# Substitutions in a minibinder against high-potential iron-sulfur protein

The target is the high-potential iron-sulfur protein from Pseudomonadota.

Target sequence: MTQITRRTFVGVSAATIGTALIARVSHAQEIVSNDNATAVAMGYVADHTTVDTAKWTKKAAPGGENQKCTSCSIYQRLDDDYGLCPIFVGKRVHANGWCNGWVA

Starting binder sequence: SMRRRYLEFLRPFADRLIKRVKKFNAEPVMEAAEEAERLLKEGTDEEFLDALEELVERVESNDVPPAIREIGEQARYLLRLVRAAQ

Computed backbone of the complex, before any changes:
């Protein structure tokens, strides 16, 4: 007959609890899809040099070569490659992209 | 002002929404889209915003193609930005 020794209560060293909620914020948001209905409607492209200027006359105008997400007054930079735009809530857009909503 | 910039951003977006309504012949919202189109061209900013608000409300309240639904949701968000901006 073998008796197992009693275990003492182990102190819980616990707890850096609160910072776990912030880690969720570190996930990169999805990049806007070219299939997105808003992207199609607004002529969004990831590379502003590929805009069909016969279709999108805003881009064809003088100074249109400077129109891109990084030069748009609505764009909010995240890094060198991506940022945020209000019409693509919850998604990132390409920094060098363009859409017909561009505003100086 | 940020309000002016958001409004300038909203105008071409509204034009594309109106064109989608016409392209898909979305009858439940067509009257509101035609009025918003008229005021986009001829109205004051406030008249246009009121008409666009009505169009978006009708999109929210009716069965519309998914392409119109998605654009309508973005239009609602942009209207909130314009109204909140100084």

Every structure and binding outcome described here is computed rather than measured.

## 1. F13L

This substitution shrinks Phe13 in helix 1 of the starting binder, which has no reliable pose to show contacts. For F13L, the model expects binding to fall. The variant cannot be placed confidently either, so there is no structural explanation, and the start remains the parent sequence.

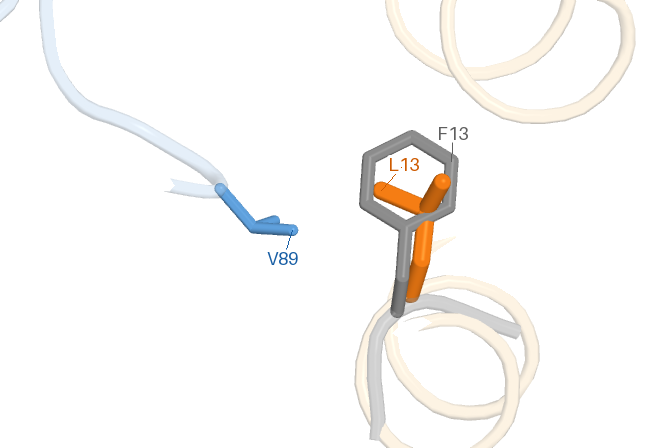
F13L near target Val89, with the old binder laid onto the new pose, the old side chain gray, the new one orange and the target blue. The close-ups each come from a single predicted structure, whose polar contacts are dashed; the description keeps to bonds found in a majority of the models.

## 2. R5K

Binder Arg5 in helix 1, whose contacts are likewise unknown, becomes lysine. The prediction is greatly improved binding, and R5K joins the parent sequence. A confident pose appears, with Lys5 against target Ser73 and hydrogen-bonded to the backbone of target Ala104. Both side chains are positive, so lysine's shorter reach and smaller tip may be what suits this site.

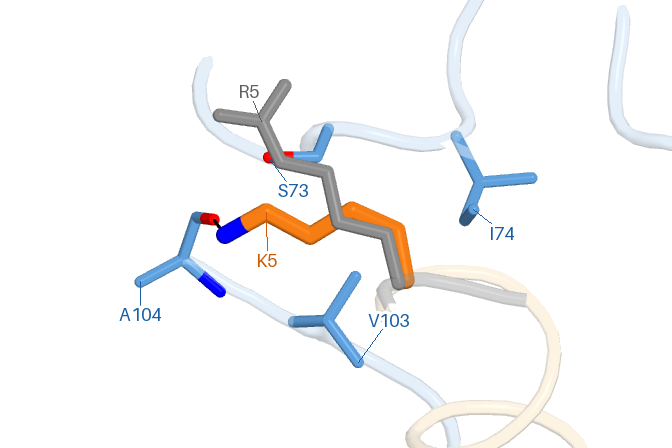
R5K with target Ser73, Ile74, Val103 and Ala104.

## 3. R16Y

Tyrosine replaces binder Arg16 in helix 1. The arginine hydrogen-bonds to the backbone of target Ala41 and lies against target Ala41, Met42 and Trp56, near the like charge of target Lys55. The variant's predicted affinity is lower than the parent's. Tyr16 touches only Ala41, and contacts shift elsewhere: binder Phe13, for example, leaves target Ile87. A rigid ring may disturb how the helix sits.

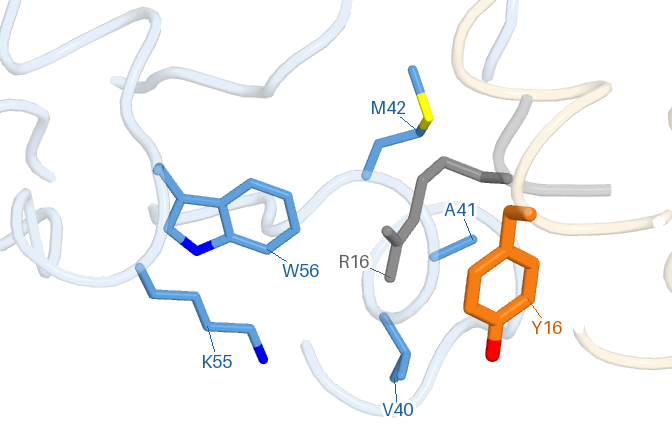
R16Y with target Val40, Ala41, Met42, Lys55 and Trp56.

## 4. R16K

The same arginine, spanning target Ala41, Met42 and Trp56, becomes lysine. For R16K, the model expects binding to fall sharply. Lys16 keeps only the packing against Ala41. Positive charge is evidently not sufficient here, though the contacts do not explain so large a drop.

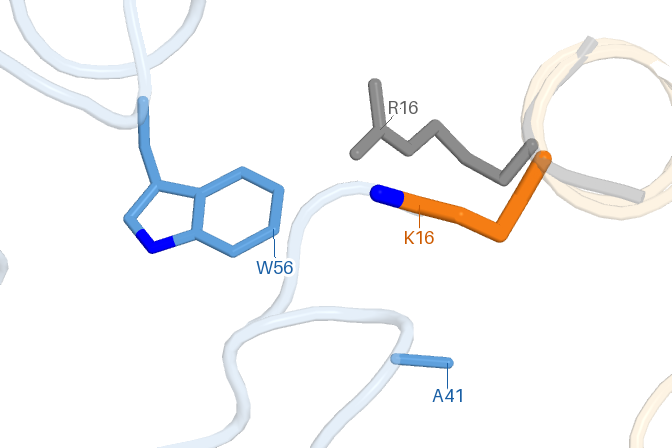
R16K with target Ala41 and Trp56, the old binder laid onto the new pose.

## 5. P12L

Leucine replaces binder Pro12 in helix 1, which only grazes target Met42, Lys58, Asn100 and Gly101. The computed verdict is much weaker binding than the parent's. The binder can no longer be placed reliably. Leucine may be too large for the space, or proline may shape the helix in a useful way.

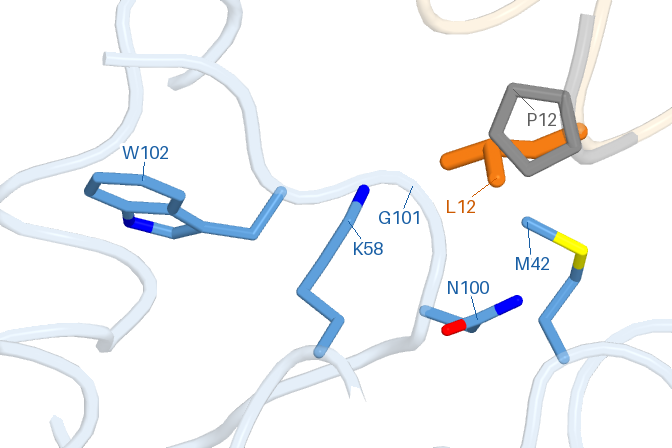
P12L laid onto the parent's pose, with target Met42, Lys58, Asn100, Gly101 and Trp102.

## 6. Q74N

In helix 4, binder Gln74 rests against target Thr38 and Ile87, and Q74N shortens it by one methylene. Modelled affinity is higher, so the parent sequence now carries R5K and Q74N. Asn74 still touches Ile87 and hydrogen-bonds to target Thr38 and the backbones of target Ile87 and Val89. Binder Glu70 also gains a hydrogen bond to target Asn36. The shorter amide probably sits at a better distance from the loop backbone.

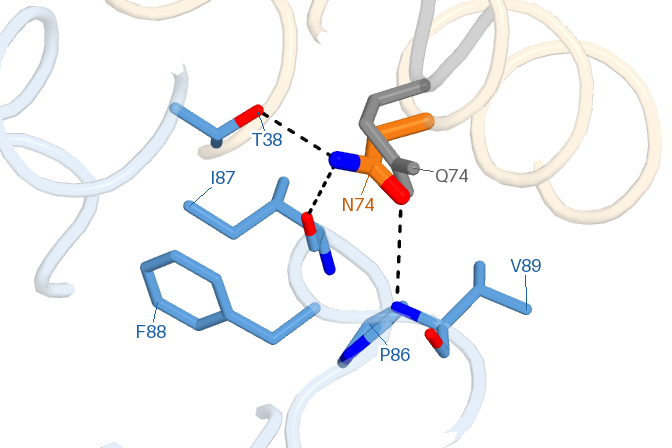
Q74N with target Thr38, Pro86, Ile87, Phe88 and Val89.

## 7. R16Y with Asn74 present

In the new parent sequence, tyrosine replaces binder Arg16, which still contacts target Ala41, Met42 and Trp56. The model expects binding to fall steeply. Tyr16 meets target Thr38 and Ala41 and hydrogen-bonds to the backbone of target Ala37. Meanwhile binder Arg20 loses Ala41, and binder Glu70 and Ile71 lose Ala37, suggesting that the ring displaces its neighbours.

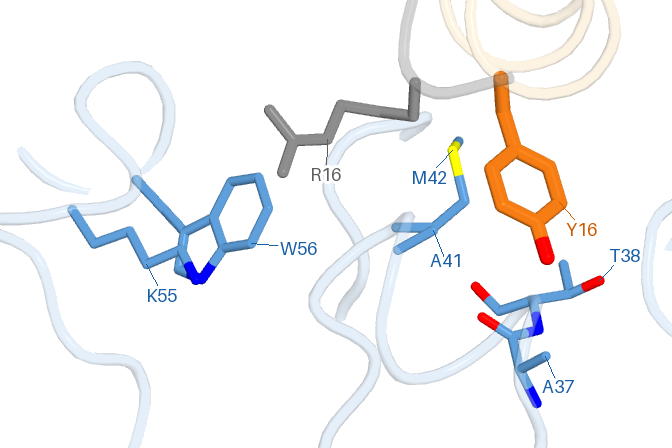
R16Y with target Ala37, Thr38, Ala41, Met42, Lys55 and Trp56.

## 8. R16A

R16A trims the binder arginine that reaches target Ala41, Met42 and Trp56 to a methyl group. The prediction is roughly unchanged binding, and the parent keeps Arg16. Ala16 touches only Ala41, and binder Asn74 loses its hydrogen bond to target Val89. Arginine's extra contacts thus look dispensable, perhaps because repulsion from target Lys55 offsets them.

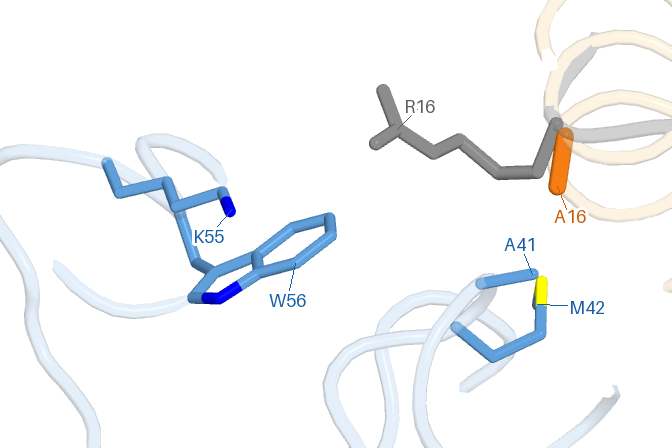
R16A with target Ala41, Met42, Lys55 and Trp56.

## 9. N74V

Valine replaces binder Asn74, the hydrogen-bonding partner of target Thr38, Ile87 and Val89. This variant's predicted affinity is far lower than the parent's. Val74 still lies against Ile87, but the hydrogen bonds are gone, and binder Phe13 and Ile71 lose target Thr38. The site appears to need a well-placed polar group as well as compact size.

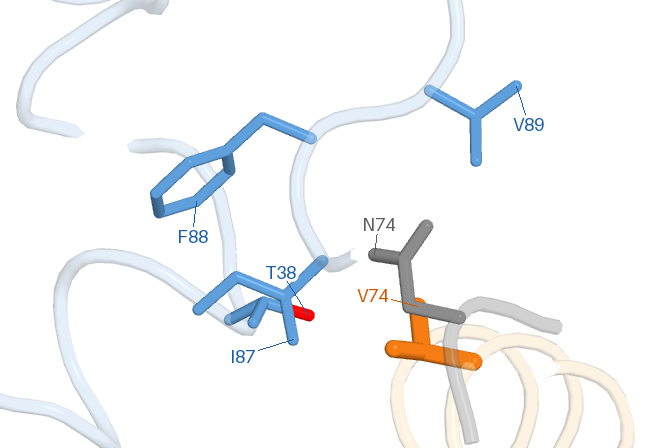
N74V with target Thr38, Ile87, Phe88 and Val89.

## 10. F13I

Binder Phe13, nestled against target Thr38, Met42 and Ile87, becomes isoleucine. For F13I, the model expects binding to drop a long way. No dependable pose remains. Together with F13L, this suggests that a branched aliphatic side chain cannot cover this largely nonpolar patch as the flat ring does.

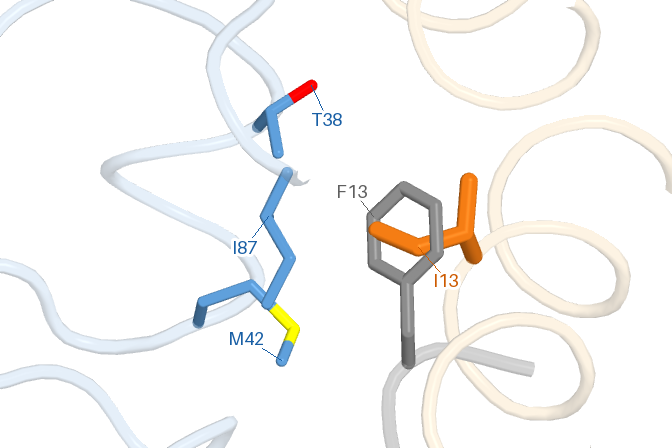
F13I with target Thr38, Met42 and Ile87.

## 11. R16F

Phenylalanine takes the place of binder Arg16 beside target Ala41, Met42 and Trp56. Binding is computed to be greatly weakened relative to the parent. Phe16 lies against target Thr38 and Ala41, while binder Arg20, Glu70 and Ile71 lose the same contacts as in variant 7. That points to the ring's bulk, rather than tyrosine's hydroxyl, as the likely problem.

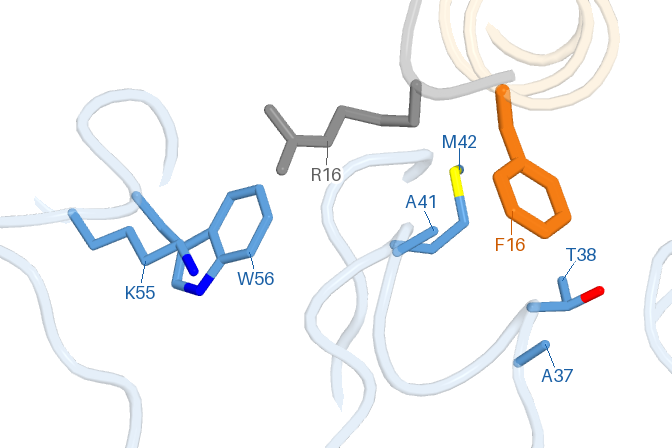
R16F with target Ala37, Thr38, Ala41, Met42, Lys55 and Trp56.

## 12. A67S

A67S adds a hydroxyl to binder Ala67 in helix 4, which just brushes target Ala37. Modelled affinity is about the same, and the parent keeps alanine. Ser67 makes the same glancing contact, so this position is probably too peripheral for a small change to matter.

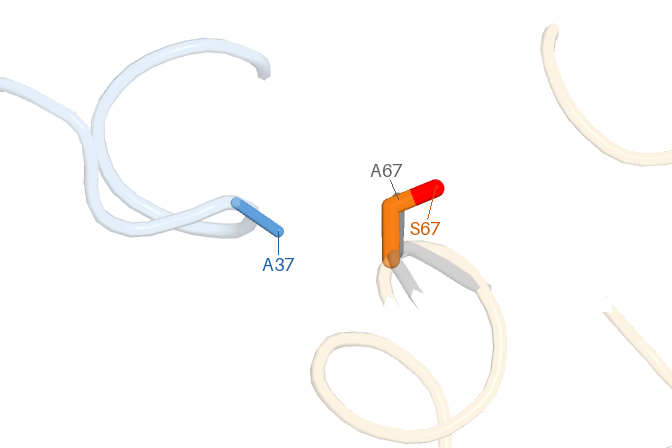
A67S with target Ala37.

## 13. E70Y

Tyrosine replaces binder Glu70 in helix 4, which hydrogen-bonds to target Asn36 and leans on target Ala37. For E70Y, the model expects binding to fall sharply. The pose becomes uncertain. Losing the carboxylate's hydrogen bond and having to accommodate a ring could both contribute.

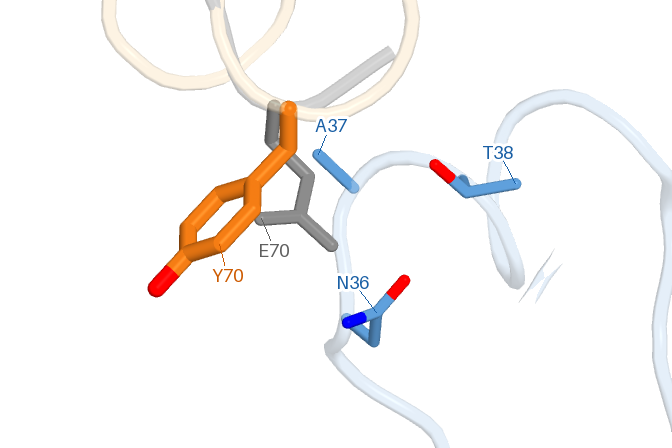
E70Y laid onto the parent's pose, with target Asn36, Ala37 and Thr38.

## 14. K5Q

Glutamine replaces binder Lys5, which now touches target Ser73 and Val103 and hydrogen-bonds to the backbone of target Ala104. The prediction is much weaker binding than the parent's. As with the original arginine, no reliable pose emerges. Ala104 ends the target chain, so lysine's amine may suit the terminal carboxylate, whereas glutamine lacks the charge and arginine may have the wrong shape.

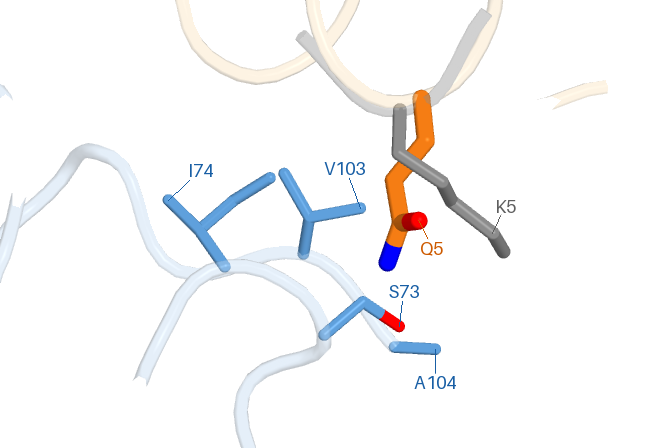
K5Q laid onto the parent's pose, with target Ser73, Ile74, Val103 and Ala104.

## 15. Y6V

Binder Tyr6 in helix 1, which rests on target Ile74, becomes valine. The variant's computed affinity is far lower. Its position on the target is unresolved. Valine may be too short to reach Ile74, and its β-branching is also unfavourable in a helix.

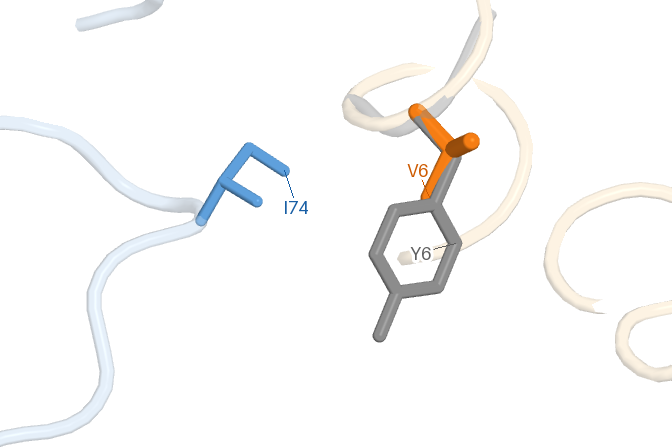
Y6V laid onto the parent's pose, with target Ile74.

## 16. F9A

F9A removes the ring of binder Phe9 in helix 1, which contacts target Ile74, Cys85, Ile87, Gly101 and Val103. The model expects binding to rise, and F9A joins the parent sequence. Ala9 only skims target Ile74, Ile87, Gly101 and Val103, and binder Phe13 loses Ile87. The contacts do not explain the gain, although the ring may have been crowding the interface.

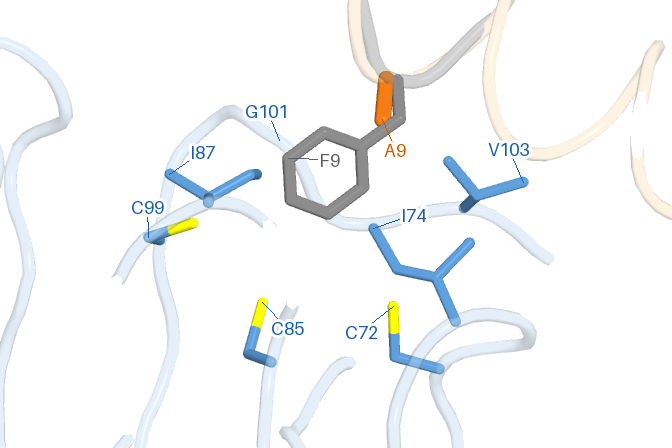
F9A with target Cys72, Ile74, Cys85, Ile87, Cys99, Gly101 and Val103.

## The resulting design

The best design of the series carries R5K, F9A and Q74N. It has a confidently modelled interface and is predicted to bind far better than the start.

Final sequence: SMRRKYLEALRPFADRLIKRVKKFNAEPVMEAAEEAERLLKEGTDEEFLDALEELVERVESNDVPPAIREIGENARYLLRLVRAAQ

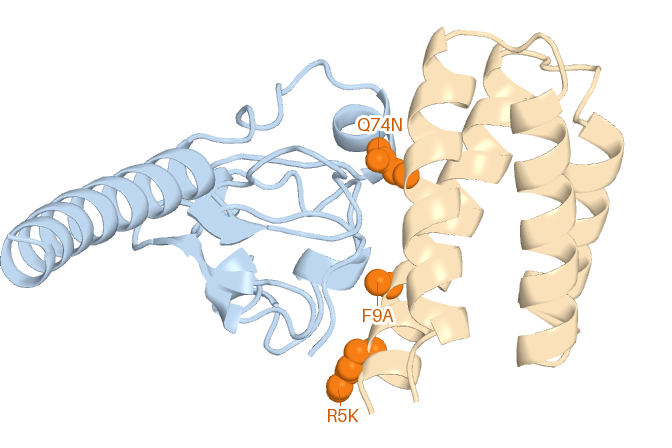
The whole final complex, with the target pale blue, the binder pale orange and the side chains that differ from the start as orange spheres.

## What this target wants from a binder

On binder helix 1, the predictions favour lysine at position 5 reaching the target's C-terminus, tyrosine at 6 on target Ile74, and phenylalanine at 13 on target Thr38 and Met42. Between them they prefer compact residues, alanine at 9 and proline at 12. Position 16 accepts arginine or alanine.

On helix 4, they favour hydrogen bonding: glutamate at 70 to target Asn36, and asparagine at 74 to target Thr38 and the backbones of target Ile87 and Val89. Position 67 takes alanine or serine. Binder Tyr77, Leu78 and Leu81 cover target Pro86, though no variant tests them.

The predictions argue against aromatic rings or lysine at 16, branched aliphatic residues at 6, 12, 13 or 74, tyrosine at 70, and arginine or glutamine at 5.